# Mutating a nanobody against ribosome-binding factor A

Target, ribosome-binding factor A from Eubacteriales: MANHRQERINEDAKRAISEIVRELKDPRIPTMCTVTAVHITPDLKFAKVFVSILDSQEVQQKAIKALVSASGYVRRELAHKIDLRNTPQINFVLDNSIEHGTHIAKLINQVCKDSDE

Starting nanobody, numbered sequentially rather than by an antibody scheme: DVQLVESGGGLVQPGGSLRLSCAASGRTDDLYAMGWFRQAPGKAREFVVAIDVFGDTYDAVSLEGRFTISRDNAKNTVYLQINSLRPEDTAVYYCASKRLTGYDLYYDPDDYDYWGQGTLVTVSS

Every structure and change in binding described here was computed, and none was measured.

## Design 1: F54Y+L100W

Here's my read on F54Y+L100W: probably a large loss in predicted affinity. Binder F54, in CDR2, had nestled against target H39, I40, T41, F46, A47 and K48, while L100, in CDR3, had rested on target F46, Q89 and N91. With both enlarged, no reliable complex emerged. These sites may have lacked room for an added hydroxyl or an indole ring, but either mutation could have been responsible.

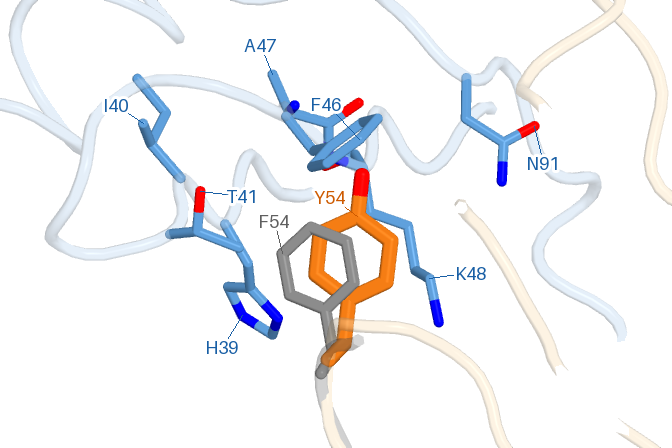
F54Y laid onto the earlier pose, with the old side chain gray, the new one orange and target residues, including H39, F46 and K48, blue. Here and below, any dashes link polar atoms that lie close in one sampled model; the discussion ignores those that don't recur across predictions.

## Design 2: D52P+Y103W

The D52P+Y103W mutations were predicted to compromise affinity severely. Binder D52 had formed a salt bridge with target K48, and Y103 had leaned on the target helix at I64 and K65. The mutant could not be placed with confidence. Proline removed a charge and may have distorted CDR2, while tryptophan may have crowded the helix.

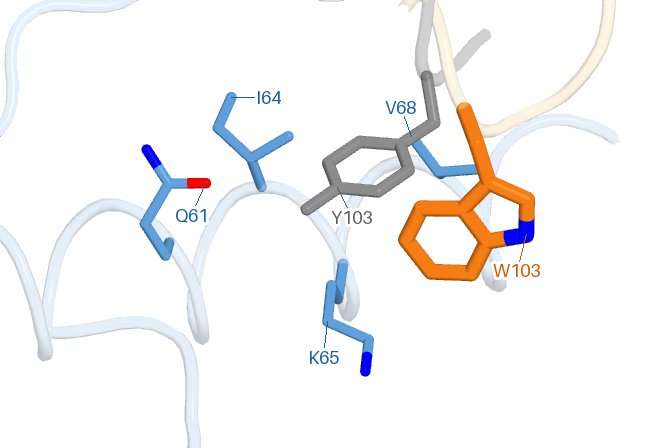
Y103W laid onto the earlier pose beside target Q61, I64, K65 and V68.

## Design 3: L105R+D108E

Under L105R+D108E, modelled binding was better. Neither CDR3 position touched the target consistently, before or after, so direct contacts did not explain the gain. The nanobody did shift on the target, perhaps through a change in loop shape. Both mutations were carried forward.

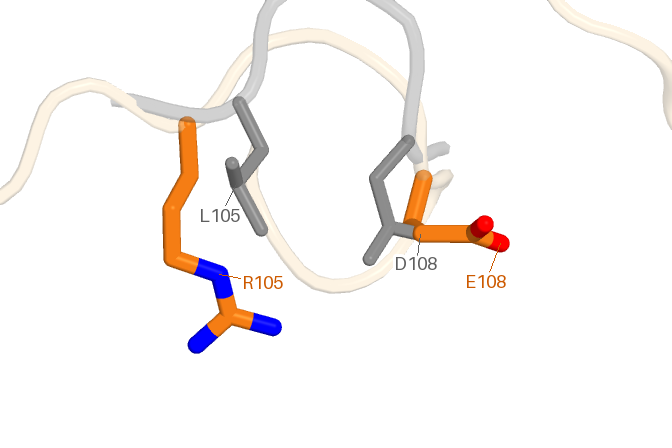
L105R+D108E, with no target residue near enough to be drawn.

## Design 4: D30S+D56N

Checked D30S+D56N in silico; it looked like a downgrade from the best design so far. Binder position 30 only grazed target F46 as either residue. D56, however, had paired with target K48, and neutral N56 hardly reached that lysine, making it the likelier culprit. The pose also moved: binder D104 picked up a salt bridge to K48, and Y103 left target K65.

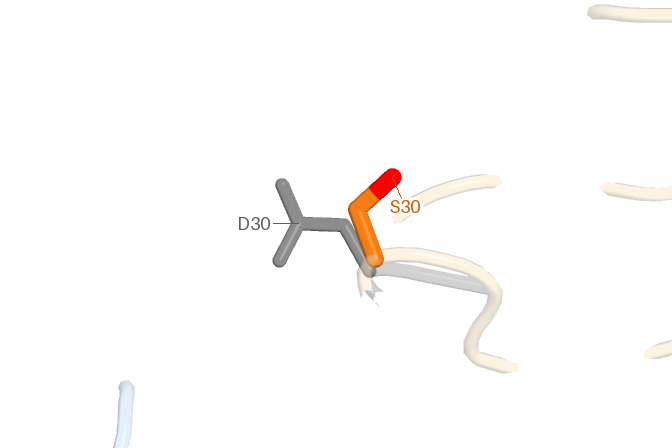
D30S, with the old binder laid onto the new pose and no target residue close enough to show.

## Design 5: D29T+F54E

My read on D29T+F54E was a steep drop in predicted affinity. Binder D29 had held target K45 through a salt bridge and a backbone hydrogen bond, and threonine could not supply the charge. Glutamate meanwhile replaced the well-packed F54 ring with a group that is costly to bury. Either could explain why no convincing pose was found.

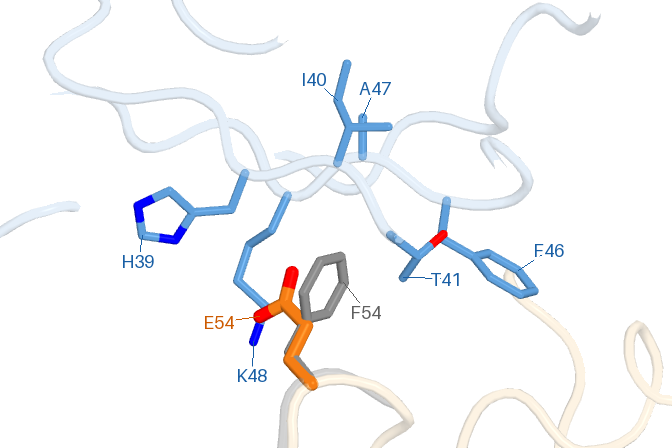
F54E laid onto the earlier pose among target H39, T41, F46 and K48.

## Design 6: Y58E+L100P

The Y58E+L100P mutations boosted computed affinity. Binder Y58 had hydrogen-bonded to target K48, whereas E58 made no lasting contact. P100 kept leucine's packing on target F46 and Q89 but let go of N91.

Nearby, binder G102 gained a backbone hydrogen bond to target N91 and a backbone-to-backbone bond with F92, and binder D104 formed a salt bridge with target K48. Proline may have set CDR3 in a shape that suited this target strand, although the mutations were not separated. The gain came despite the loss of binder Y32's hydrogen bond to target N91 and Y103's contact with target K65. Both mutations were kept.

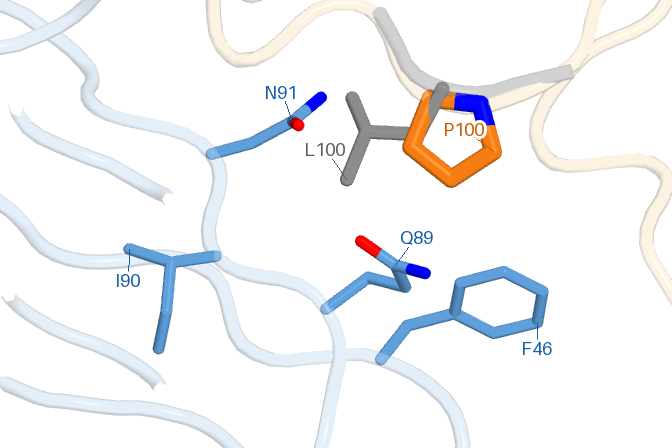
L100P beside target F46, Q89, I90 and N91.

## Design 7: V53G+Y103N

Under V53G+Y103N, predicted binding was much worse. Binder V53 had packed against target T41 and F46, while glycine merely brushed T41. Y103 had covered target I64 and V68, while asparagine made a backbone hydrogen bond to N91 instead. Binder F54 also lost target F46, and D56 lost its salt bridge. New contacts around target N91 apparently could not replace the hydrophobic packing removed from both loops.

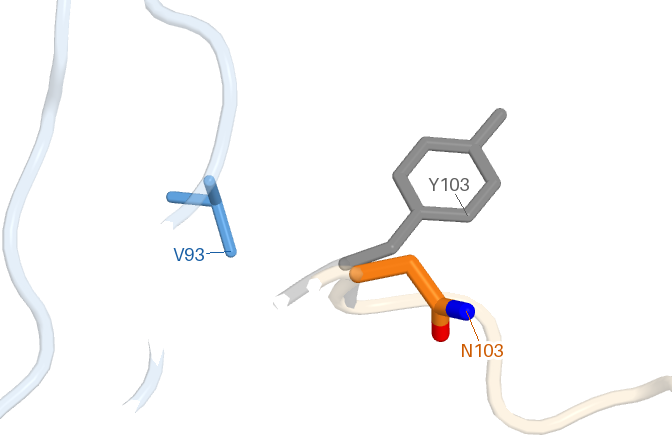
Y103N near target V93, with the old binder laid onto the new pose.

## Design 8: Y103L

Checked Y103L in silico; it looked like a wash. Leucine sat against target I64 and V68 just as tyrosine had, and binder D104 added packing on target K48. This suggested that the helix patch needed a hydrophobic partner, with the ring and hydroxyl optional. The best design so far kept Y103.

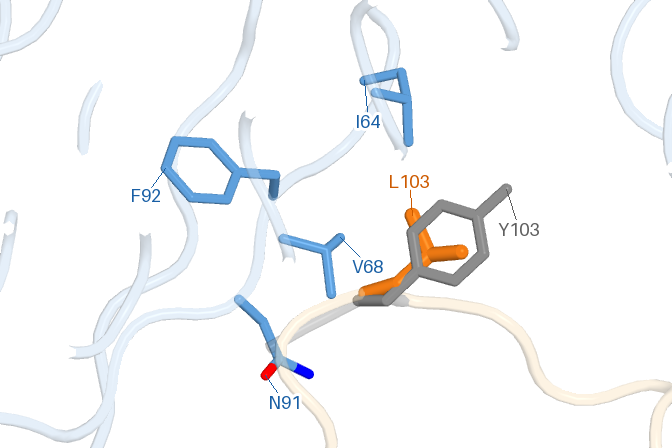
Y103L near target I64, V68, N91 and F92, with the old binder laid onto the new pose.

## Design 9: L31I+G102D

Here's my read on L31I+G102D: probably a loss in modelled affinity. Binder L31 had only skimmed target F46, and I31 had no steady partner. D102 retained the backbone bond with target F92 and reached V68, but gave up glycine's bond to N91.

The nanobody shifted, separating binder D29 from target K45 and V53 from target F46, though D56 gained a hydrogen bond to target H39. A side chain at 102 may have forced that move.

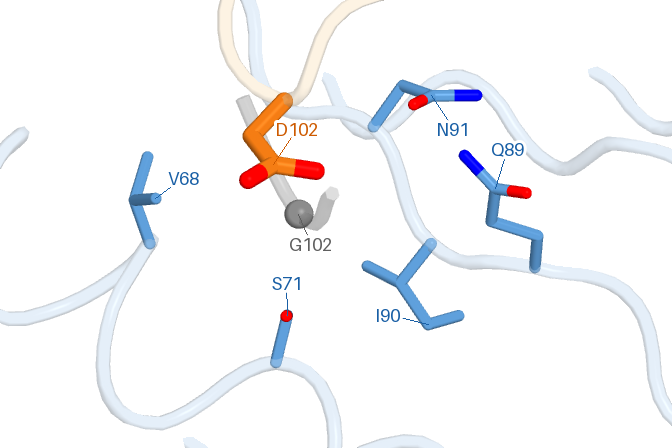
G102D beside target V68, S71 and N91.

## Design 10: F54I+G102P

The F54I+G102P mutations sharply reduced predicted affinity. Of the broad patch under binder F54, isoleucine reached only target H39 and K48. Proline, which has no backbone NH to donate, lost G102's bonds to target N91 and F92, instead touching I64 and bonding with the backbone of L94. Binder D29 lost target K45 as the pose changed. Thinner packing and a slipped strand pairing were both plausible causes.

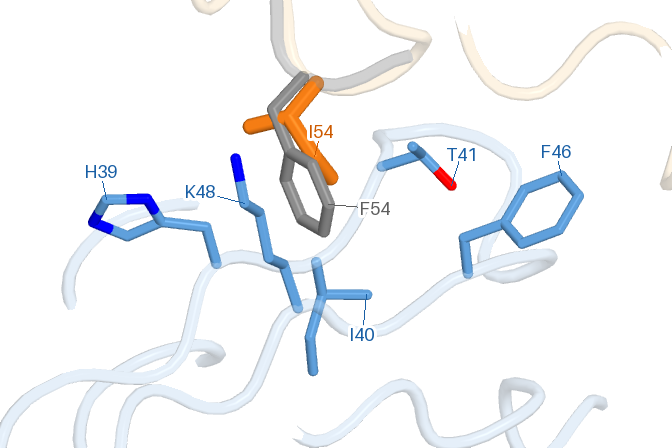
F54I near target H39, F46 and K48, with the old binder laid onto the new pose.

## Design 11: Y106K

Under Y106K, computed binding was far better. Binder Y106 had made only glancing contact with target K48, and the new lysine sat close to that same residue, where like charges should repel. Binder D104 gained packing on K48 and lost a hydrogen bond to target N91.

Those contacts did not explain so large a gain. The binder's acidic residues around K48 may have offset the repulsion, but that was only a guess. Y106K joined the best design so far.

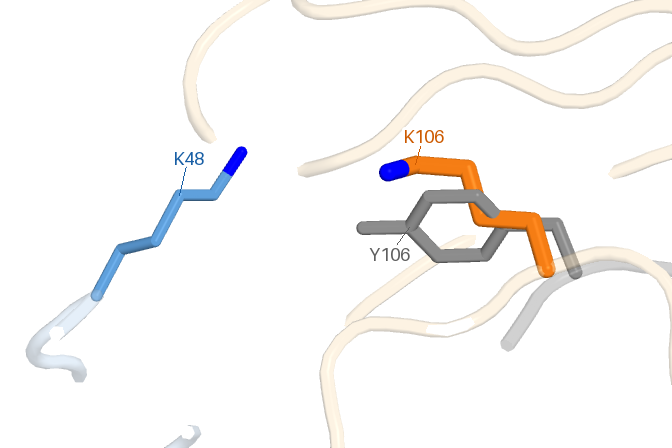
Y106K beside target K48.

## Design 12: F54I+D104S

Checked F54I+D104S in silico; it looked like a major downgrade. Binder I54 touched target H39, T41 and K48 but missed I40, F46 and A47. D104 had packed against target K48 and V93, formed a salt bridge with K48 and paired with the F92 backbone, whereas serine only grazed V93 and L94. The pose moved, and binder D29 came away from target K45. Both mutations stripped contacts, so neither could take the blame alone.

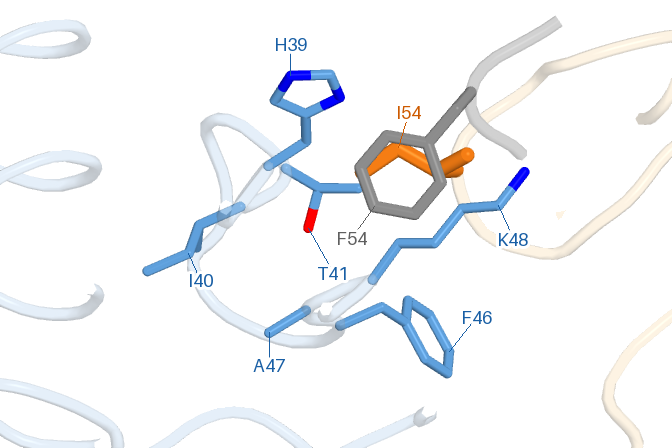
F54I among target H39, I40, T41, F46, A47 and K48.

## Design 13: L31K+Y103F

My read on L31K+Y103F was a large loss in expected affinity. Binder K31 went beyond leucine's light touch, packing on target F46 and forming a salt bridge with D43. However, its neighbours D29 and Y32 lost target K45 and F46, respectively. Binder F103 held target I64 but not V68. Since leucine had been tolerated at 103, the missing hydroxyl was a less likely cause than a rearranged CDR1 or poorer coverage of the helix.

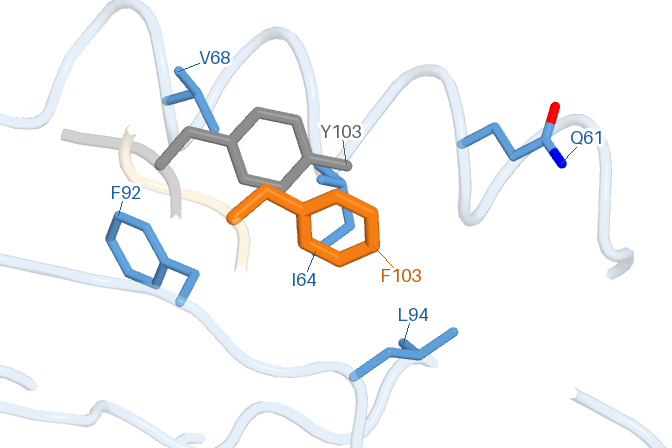
Y103F beside target Q61, I64, V68, F92 and L94.

## Design 14: D52S+G102D

The D52S+G102D mutations were predicted to weaken binding greatly. Binder D52 had paired with target K48, and G102 had bonded to target N91 and F92. The mutant had no trustworthy pose to inspect. Removing the D52 charge may have compounded a poor fit of aspartate at 102, though neither was tested alone.

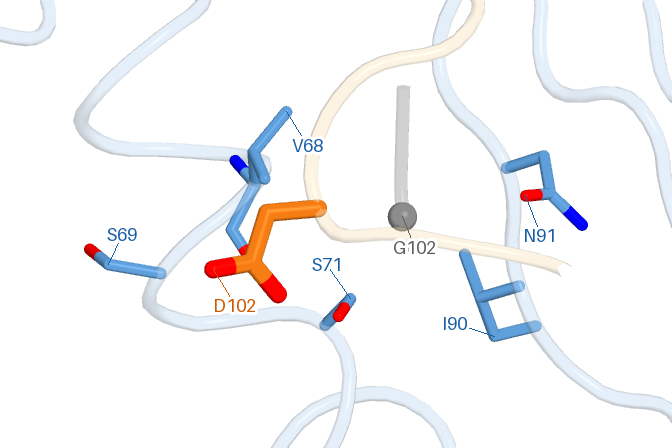
G102D laid onto the earlier pose near target V68, S71 and N91.

## Design 15: G102F+Y103I

Under G102F+Y103I, modelled binding was much worse. Binder F102 kept the backbone bond with target F92 and packed on V68 and S71, but lost the bond to N91. I103 reached only target I64, and binder D104 lost its packing on target K48. The nanobody moved, picking up target T102, A105 and L107. The bulky ring may have taken V68 from its neighbour and displaced the loop.

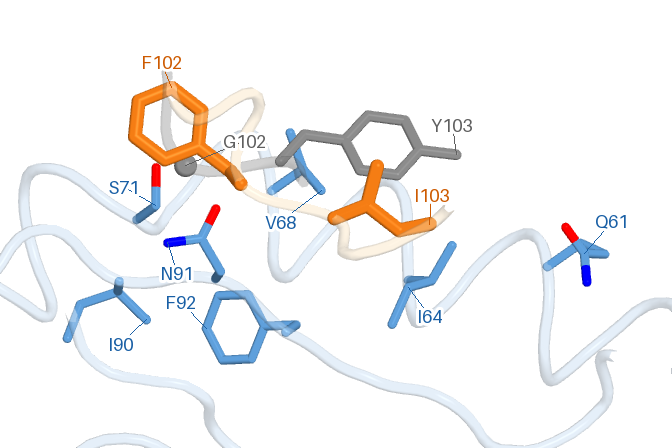
G102F+Y103I beside target I64, V68, S71, N91 and F92.

## The final design and what the target favors

The best overall was design 11, carrying Y58E+L100P+L105R+Y106K+D108E. It had a confidently modelled interface and was predicted to bind far better than the starting nanobody.

Final sequence: DVQLVESGGGLVQPGGSLRLSCAASGRTDDLYAMGWFRQAPGKAREFVVAIDVFGDTEDAVSLEGRFTISRDNAKNTVYLQINSLRPEDTAVYYCASKRPTGYDRKYEPDDYDYWGQGTLVTVSS

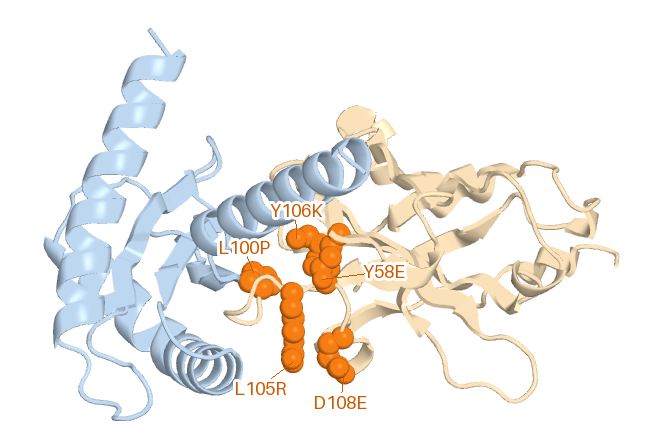
The whole final complex, with the target pale blue, the binder pale orange and side chains that differ from the start as orange spheres.

The predictions favored hydrophobic cover on the target's strands: phenylalanine at binder 54 across H39 to T41 and F46 to K48, with binder Y32, V53 and P100 also around target F46. At binder 103, tyrosine or leucine served equally to span target I64 and V68.

They also favored acidic partners for the target's lysines, with binder D29 facing K45 and binder D52, D56 and D104 around K48. In CDR3, G102 and D104 paired with the backbone of target F92. Lysine at binder 106 and the R105/E108 pair helped for reasons the contacts left unclear.

The designs that fared worse in the predictions included those that replaced F54, neutralized those acids, gave position 102 a side chain or made 103 small and polar. All of those mutations came in pairs, so each is a caution rather than an isolated effect.